The starting design is a 113-residue nanobody (VHH) directed at a DUF6984 domain-containing protein from Thalassospira alkalitolerans, and it sits against several of the target's strands and neighbouring loops. Nothing described here has been made or assayed: the structures and binding effects are all predictions.

Target sequence, possibly one domain of the protein: MRQIKESEKRIIEALSKVANISIDIITGQKVWEINPEMGSIRSKSCRKEQPVKAISTCEYTDTDGTPVVVTLLLTEDGFFGELDFWKVTDEPIIGDHPSISSLKNFIKI

Starting nanobody: EVQLVESGGGVVQPGGSLRLSCVASRIGYILIGAAWYRQTPGNQRDWLATINNDGDTDYADSVKGRFTVSRDNAKNTVYLQMNSLRPEDTALYYCRDYTGRYWGQGTLVTVSS

Predicted starting complex, target first:
């Protein structure tokens, strides 16, 4: 368990805007790294098996040219639950977190 | 629970074509895109192609030029058109939703003379 990174906060904020919602990420927000190969995270307060609902997606291209889909998911109460990174080959993501300008194809679910 | 349903698999001769379809079983669920995979026994699922809600597509090198992913928004369906089929394309074909969370059960494609 660690503190949320600024890169993760910025991605969550961009995805929240697409869904027309406001999510408060508190200073020092703690997260679980639930998929170290992809870098997916869950809020500390979101139990391991607690249901989450996808609200928006975007994508970027990993350094090997492979699409990565990024999904913001909320708890049933509407709080930050999970930020998911999914490289479509299911192989580990090679590059660092994308810049906001490299995110594309934003979709509200 | 959302379940994806593939159809269109079957037996075809080398050089032939098939079109696979993917739909969501739950009424009211909008399939915002899909990814296609295939699997042979004893191996992991190989990614083939992806299409998103805006129609952007990507393909694995192994199928580029032979397979085409498309969507029909009116039918809430994503397709995989497979042309110039070869015996090595024999596999169980799966669709997966665009968030990577839901899988179909698979449809079998057999390419043999």
């Amino acid at each position: 368990m660690r503190q949320i990174k600024e890169s993760e906060k910025r991605i969550i904020e961009a995805l929240s805007k697409v869904a027309n919602i406001s999510i408060d990420i508190i200073t020092g927000q703690k997260v679980w790294e639930i998929n170290p190969e992809m870098g997916s995270i869950r809020s500390k307060s979101c139990r391991k098996e607690q249901p989450v609902k996808a609200i928006s997606t975007c994508e970027y291209t990993d350094t090997d040219g492979t699409p990565v889909v990024v999904t913001l998911l909320l708890t049933e109460d509407g709080f930050f639950g999970e930020l998911d990174f999914w490289k479509v080959t299911d192989e580990p993501i090679i590059g660092d977190h994308p810049s906001i300008s490299s995110l594309k194809n934003f979709i509200k679910i | 629970e959302v379940q994806l349903v593939e159809s269109g698999g079957g037996v075809v001769q080398p050089g032939g074509s098939l079109r696979l379809s993917c739909v969501a079983s739950r009424i009211g669920y909008i399939l915002i895109g899909a990814a296609w995979y295939r699997q042979t026994p004893g191996n992991q699922r190989d990614w083939l192609a992806t299409i998103n809600n805006d129609g952007d597509t990507d393909y694995a090198d192994s199928v580029k030029g032979r397979f085409t992913v498309s969507r029909d928004n009116a039918k809430n369906t994503v397709y995989l058109q497979m042309n110039s089929l070869r015996p090595e394309d024999t596999a169980l074909y799966y669709c997966r939703d665009y968030t990577g969370r839901y899988w179909g059960q698979g449809t079998l494609v057999t390419v043999s003379s």

Residues are numbered sequentially along each chain, not by an antibody scheme. In the binder's CDR3, R96 lies against target W86 and forms a salt bridge with D90, Y98 hydrogen-bonds to target E59 and rests on V69, and R101 touches target L73 and pairs with E82. In CDR2, N52 and D56 hydrogen-bond to target E59 and N105 respectively, N53 meets target I107, and D58 lies against target P67, close to the like charge of E59. I32 in CDR1 contacts target I109. From the framework, Y37 hydrogen-bonds to the backbone of target V88, while W47 covers V88 and T89.

Each candidate carries one swap in the binder and is compared with the template, the best design so far.

R96L, in CDR3, sends computed binding sharply down. The arginine lies along target W86 and pairs with D90, whereas the leucine candidate cannot be placed on the target with confidence. Leucine is greasy enough for an indole ring but is shorter and uncharged, so hydrophobic contact alone is probably insufficient here.

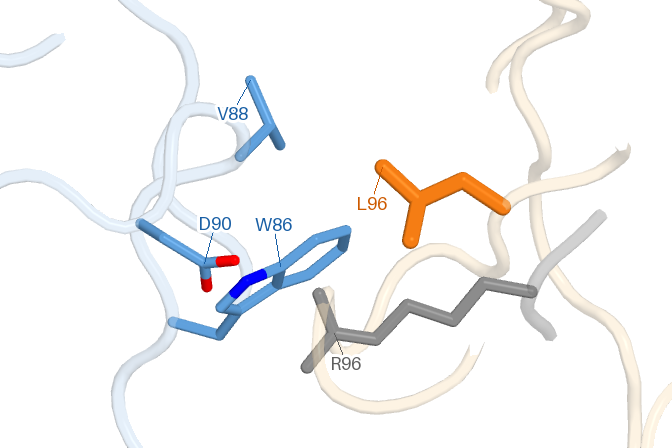
Close-up of R96L with target W86, V88 and D90; in all close-ups the old side chain is gray, the new one orange and the target's residues blue. Throughout, dashed lines are the polar contacts of just the one model drawn; the text counts only contacts that most of the models share.

With Y98I, also in CDR3, the modelled interaction gets weaker. Tyrosine gives a hydrogen bond to target E59 and covers V69, while isoleucine only grazes V69 and W86. A shorter side chain with no polar tip apparently does neither job well.

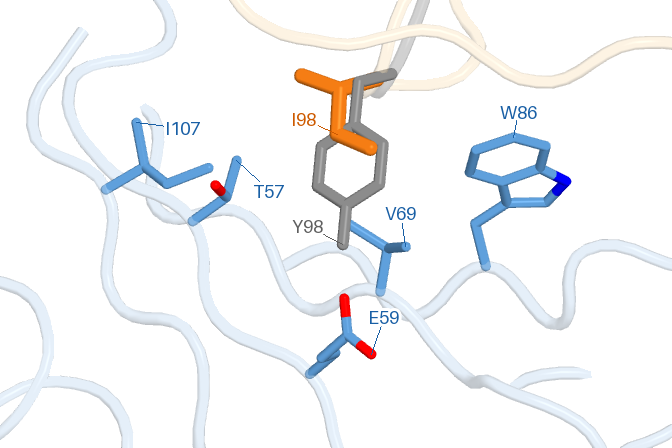
Y98I with target T57, E59, V69, W86 and I107.

Predicted affinity falls with T99Q. This CDR3 threonine makes only light contact with target T57, T71, D84, W86 and I109, and the glutamine candidate has no reliable placement. A longer side chain may be hard to fit among those neighbours, although the contacts do not establish this.

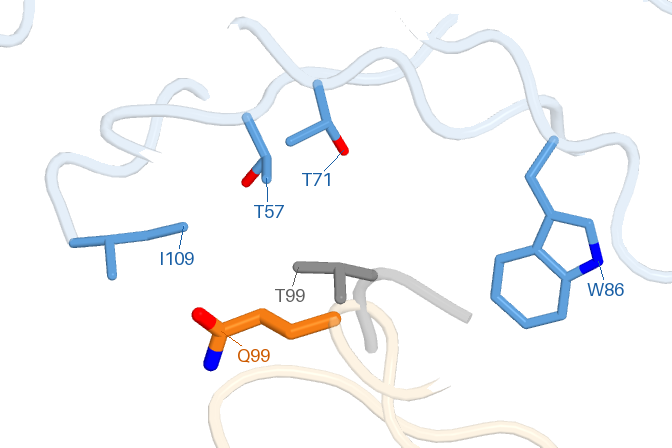
T99Q with target T57, T71, W86 and I109.

R96G brings a large predicted loss. Glycine has no side chain to lie on target W86 or reach D90, and the binding mode becomes uncertain. Since leucine fares similarly, the site likely depends on arginine's length, its charge or both.

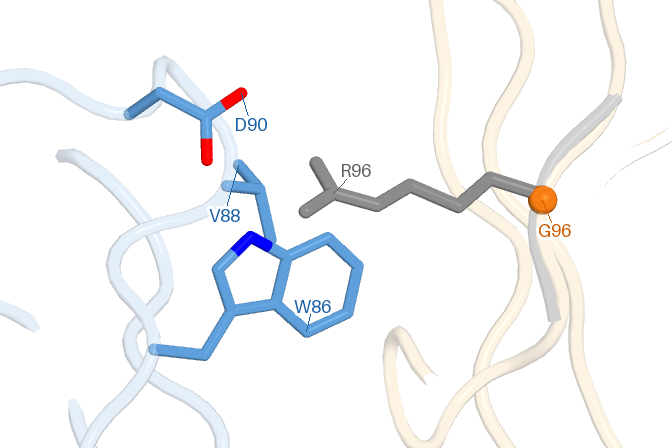
R96G, with the variant laid onto the earlier design's pose, beside target W86, V88 and D90.

Y98R is inferior by the score. Arginine replaces tyrosine's hydrogen bond to target E59 with a salt bridge, hydrogen-bonds to T57 and the backbone of N105, and touches I107, but gives up V69. Binder I32 also trades target I109 for I107, and binder D56 loses its hydrogen bond to N105. The new polar contacts seemingly do not repay the loss of the ring and these rearrangements.

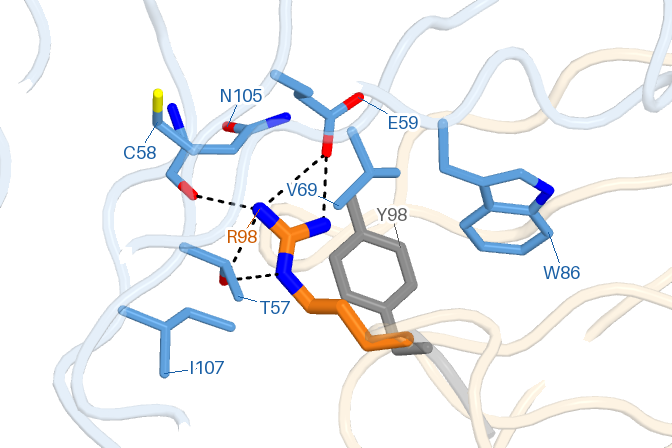
Y98R with target T57, C58, E59, V69, W86, N105 and I107.

The modelled interaction gets much weaker with Y98V, and no dependable arrangement of the complex emerges. Valine cannot hydrogen-bond to target E59 through its side chain and is probably too short to cover V69 as tyrosine does.

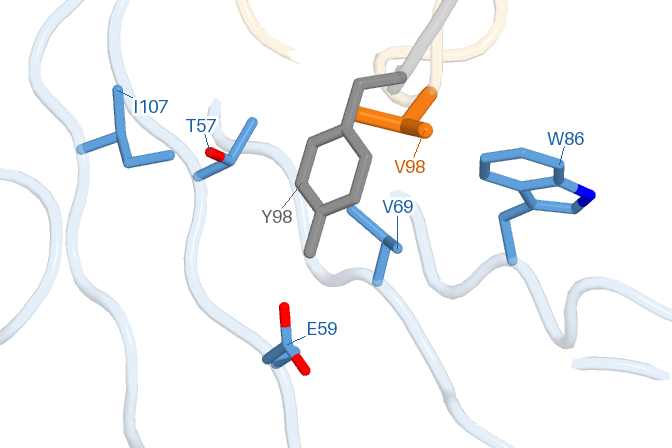
Y98V, with the variant laid onto the earlier design's pose, beside target T57, E59, V69, W86 and I107.

N53V, in CDR2, lowers computed binding. Asparagine rests against target I107, a neighbour that valine might be expected to suit, yet the candidate's position on the target is uncertain. The contacts do not explain the result, though a β-branched residue may fit this loop poorly.

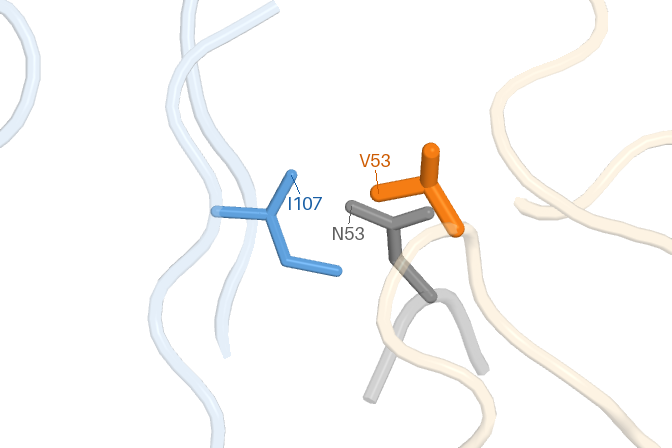
N53V with target I107.

D54G, next along CDR2, raises computed binding. The aspartate has no consistent contact with the target, and the glycine merely brushes target I107, too little to explain the gain. Glycine may let the loop turn more easily, or it may help to remove a negative charge from a binder facing several acidic residues. This candidate becomes the template, and G54 is carried forward.

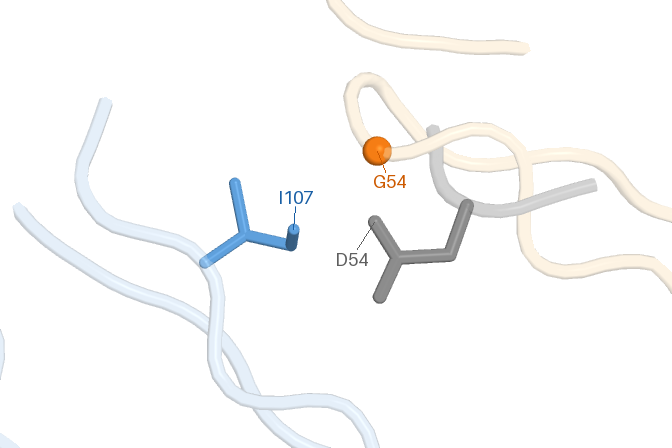
D54G with target I107.

On this template, predicted affinity falls steeply with Y98K. Tyrosine both hydrogen-bonds to target E59 and lies against E59 and V69, while the lysine candidate settles into no trustworthy pose. Lysine could in principle pair with E59, so a complementary charge does not appear to substitute for the ring.

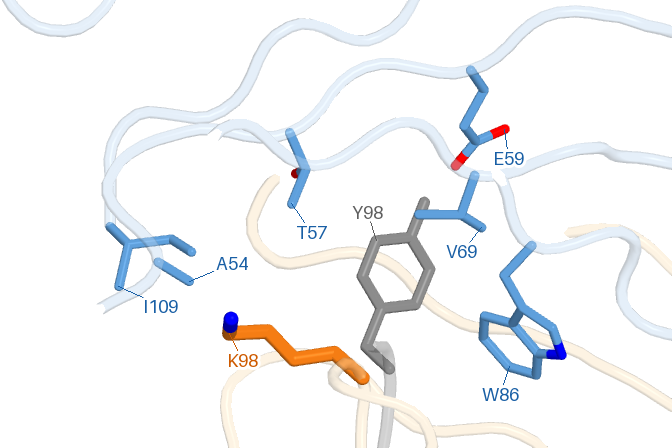
Y98K, with the variant laid onto the earlier design's pose, beside target A54, T57, E59, V69, W86 and I109.

N52L, in CDR2, leaves computed binding about level. In the current template the asparagine lies against target I107, whereas leucine meets E59 and P67. Binder I32 picks up target I107, A35 reaches target W86, and D56 forms a salt bridge with target K104. Against that, binder Y37 loses its packing against target V88, and Y98 loses its hydrogen bond to E59 and its contact with V69. These changes seem to cancel, and the template keeps N52.

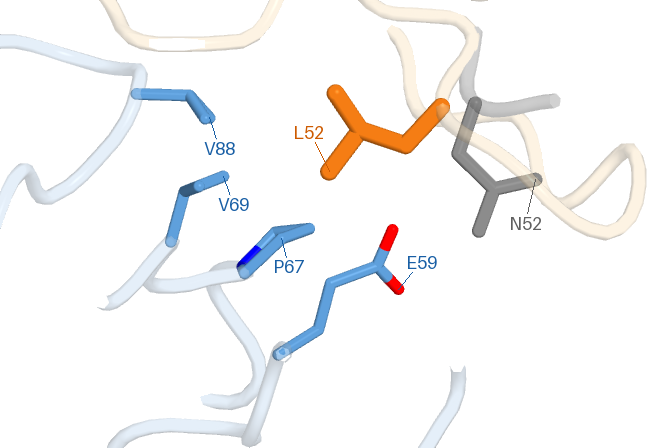
N52L, with the old binder laid onto the new pose, beside target E59, P67, V69 and V88.

T99K is far inferior by the score. Threonine sits lightly by target T71, D84 and W86, while lysine reaches out to form a salt bridge with E82, and binder R96 comes off target W86. E82 is already the partner of binder R101 in the template, so the new bridge may add little while disturbing a more useful contact. As with glutamine, extra length appears to be unwelcome here.

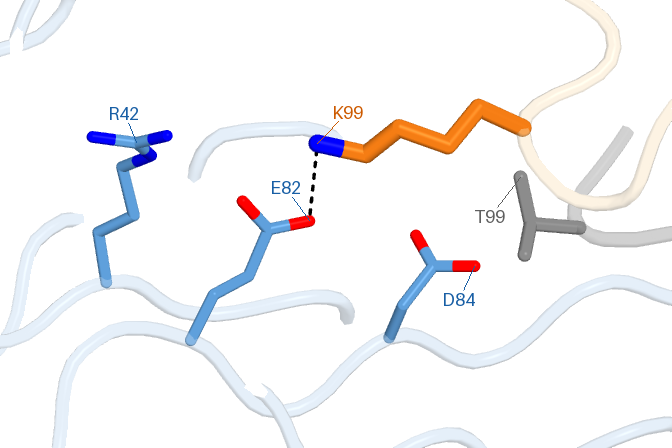
T99K, with the old binder laid onto the new pose, beside target R42, E82 and D84.

For D97G, in CDR3, the result is a predicted loss. Aspartate and glycine alike only skim target W86, and the differences lie elsewhere. Binder Y98 loses its hydrogen bond to target E59 and leans onto W86, binder D58 leaves target P67, and binder N52 moves against E59. The aspartate may help shape CDR3 so that the adjacent tyrosine is properly presented.

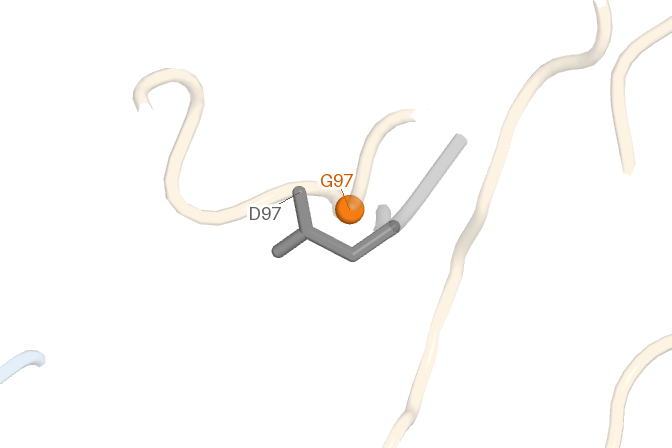
Close-up of D97G, with no target residue near enough to be drawn.

R101W, in CDR3, weakens the modelled interaction. Arginine forms a salt bridge with target E82, while tryptophan finds no lasting contact with the target. The large neutral ring thus appears to give up a charge pair for nothing in return.

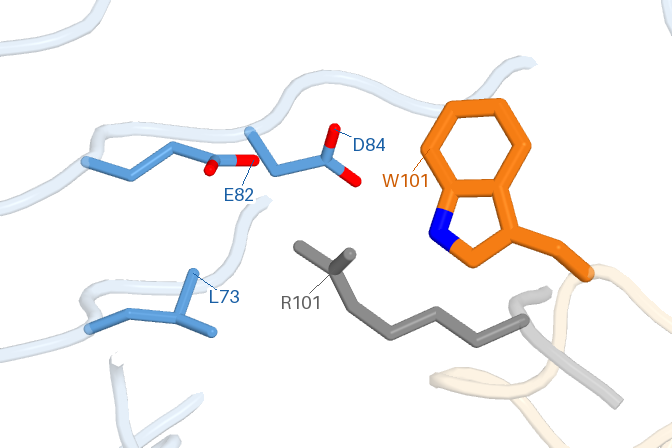
R101W with target L73, E82 and D84.

Computed binding goes far down with Y98T, and the candidate cannot be positioned reliably. Threonine keeps a hydroxyl but holds it close to the backbone, probably too far from target E59, and has no ring to lay across E59 and V69.

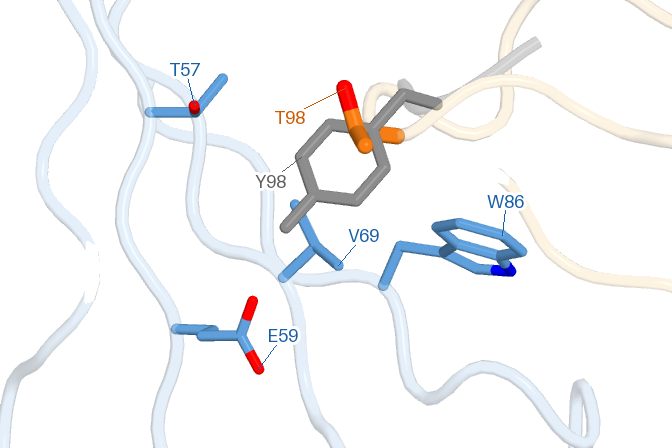
Y98T with target T57, E59, V69 and W86.

With N52A, predicted affinity falls. Alanine touches target N105 where asparagine touched I107. Binder I32 gains I107 and Y37 loses its packing against target V88, but both shifts also occur with leucine, which holds level. The likelier cause is that alanine fills too little space.

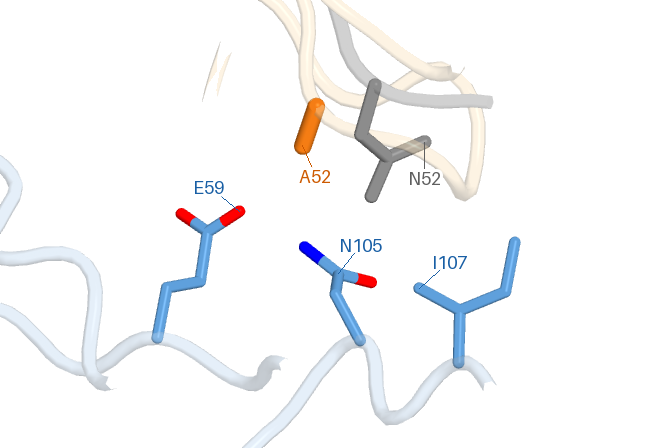
N52A with target E59, N105 and I107.

Y98L produces a large predicted loss. Leucine makes only glancing contact with target V69 and W86, and tyrosine's hydrogen bond and packing at E59 are gone. Together with the other swaps at this position, this suggests that the site needs a broad ring and a far-reaching polar group in the same side chain.

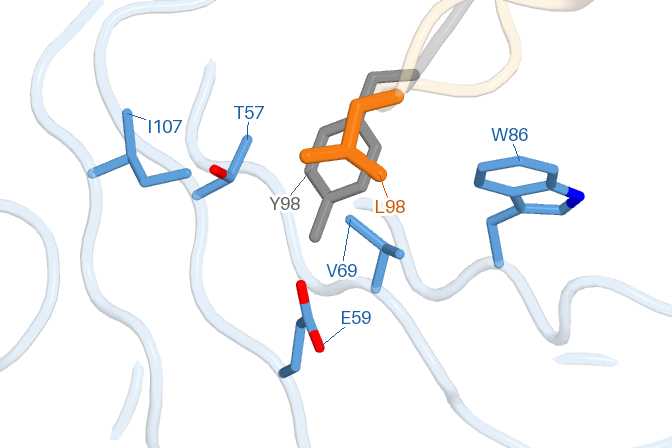
Y98L with target T57, E59, V69, W86 and I107.

D58V, in CDR2, makes the modelled interaction much stronger. Both residues lie against target P67, but valine offers the proline ring a nonpolar surface. It also removes a carboxylate that sat near target E59 in the starting design. Binder N52 now rests against E59, and binder I32 gains target I107. A better hydrophobic match and relief of charge repulsion are both plausible causes, and this swap cannot separate them. The candidate becomes the template.

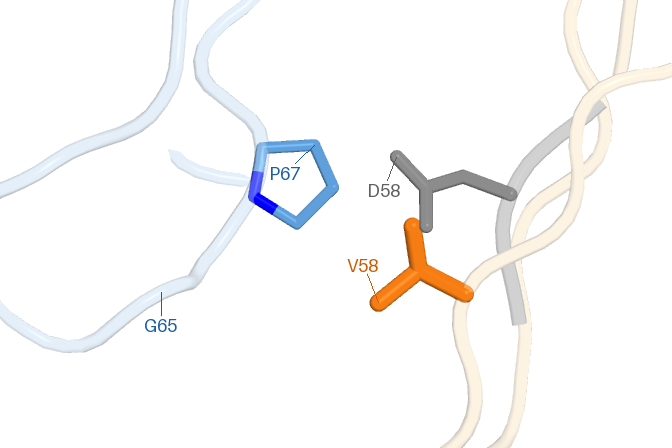
D58V with target G65 and P67.

The best design overall is D54G + D58V, which has a confidently modelled interface and is far superior to the starting design by the score.

Final nanobody: EVQLVESGGGVVQPGGSLRLSCVASRIGYILIGAAWYRQTPGNQRDWLATINNGGDTVYADSVKGRFTVSRDNAKNTVYLQMNSLRPEDTALYYCRDYTGRYWGQGTLVTVSS

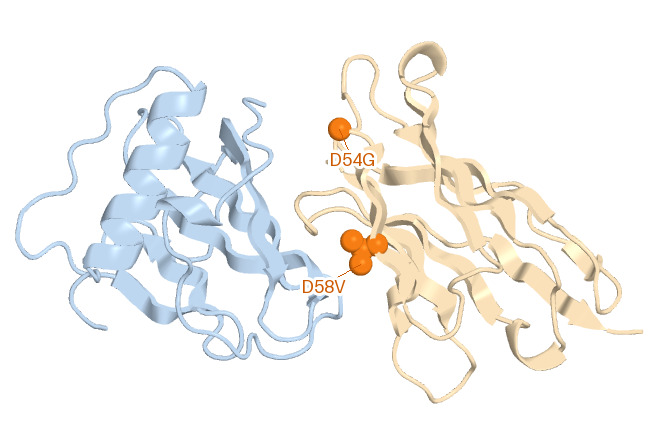
The whole final complex, with the target pale blue, the binder pale orange and the side chains that differ from the start as orange spheres.

Against this target, the predictions favor a CDR3 with arginine at 96 to span target W86 and D90, tyrosine at 98 to bond with target E59 and cover V69, and arginine at 101 to pair with target E82, despite the nearby like charge of target R42. Positions 96 and 98 are especially sensitive, and no aliphatic, small or alternative basic residue tried at either matches the original. Between the main contacts, aspartate is preferred to glycine at 97, and compact threonine to glutamine or lysine at 99.

In CDR2, the predictions favor a small hydrophobic side chain at 58 against target P67, glycine at 54, asparagine over valine at 53, and something the size of asparagine or leucine at 52. Binder I32 against target I107 and I109, and framework Y37 and W47 around target V88 and T89, complete the modelled interface, though none of these is varied. The things to avoid appear to be an acidic side chain beside target E59 and P67, and new salt bridges that come at the expense of existing packing on target W86 or V69.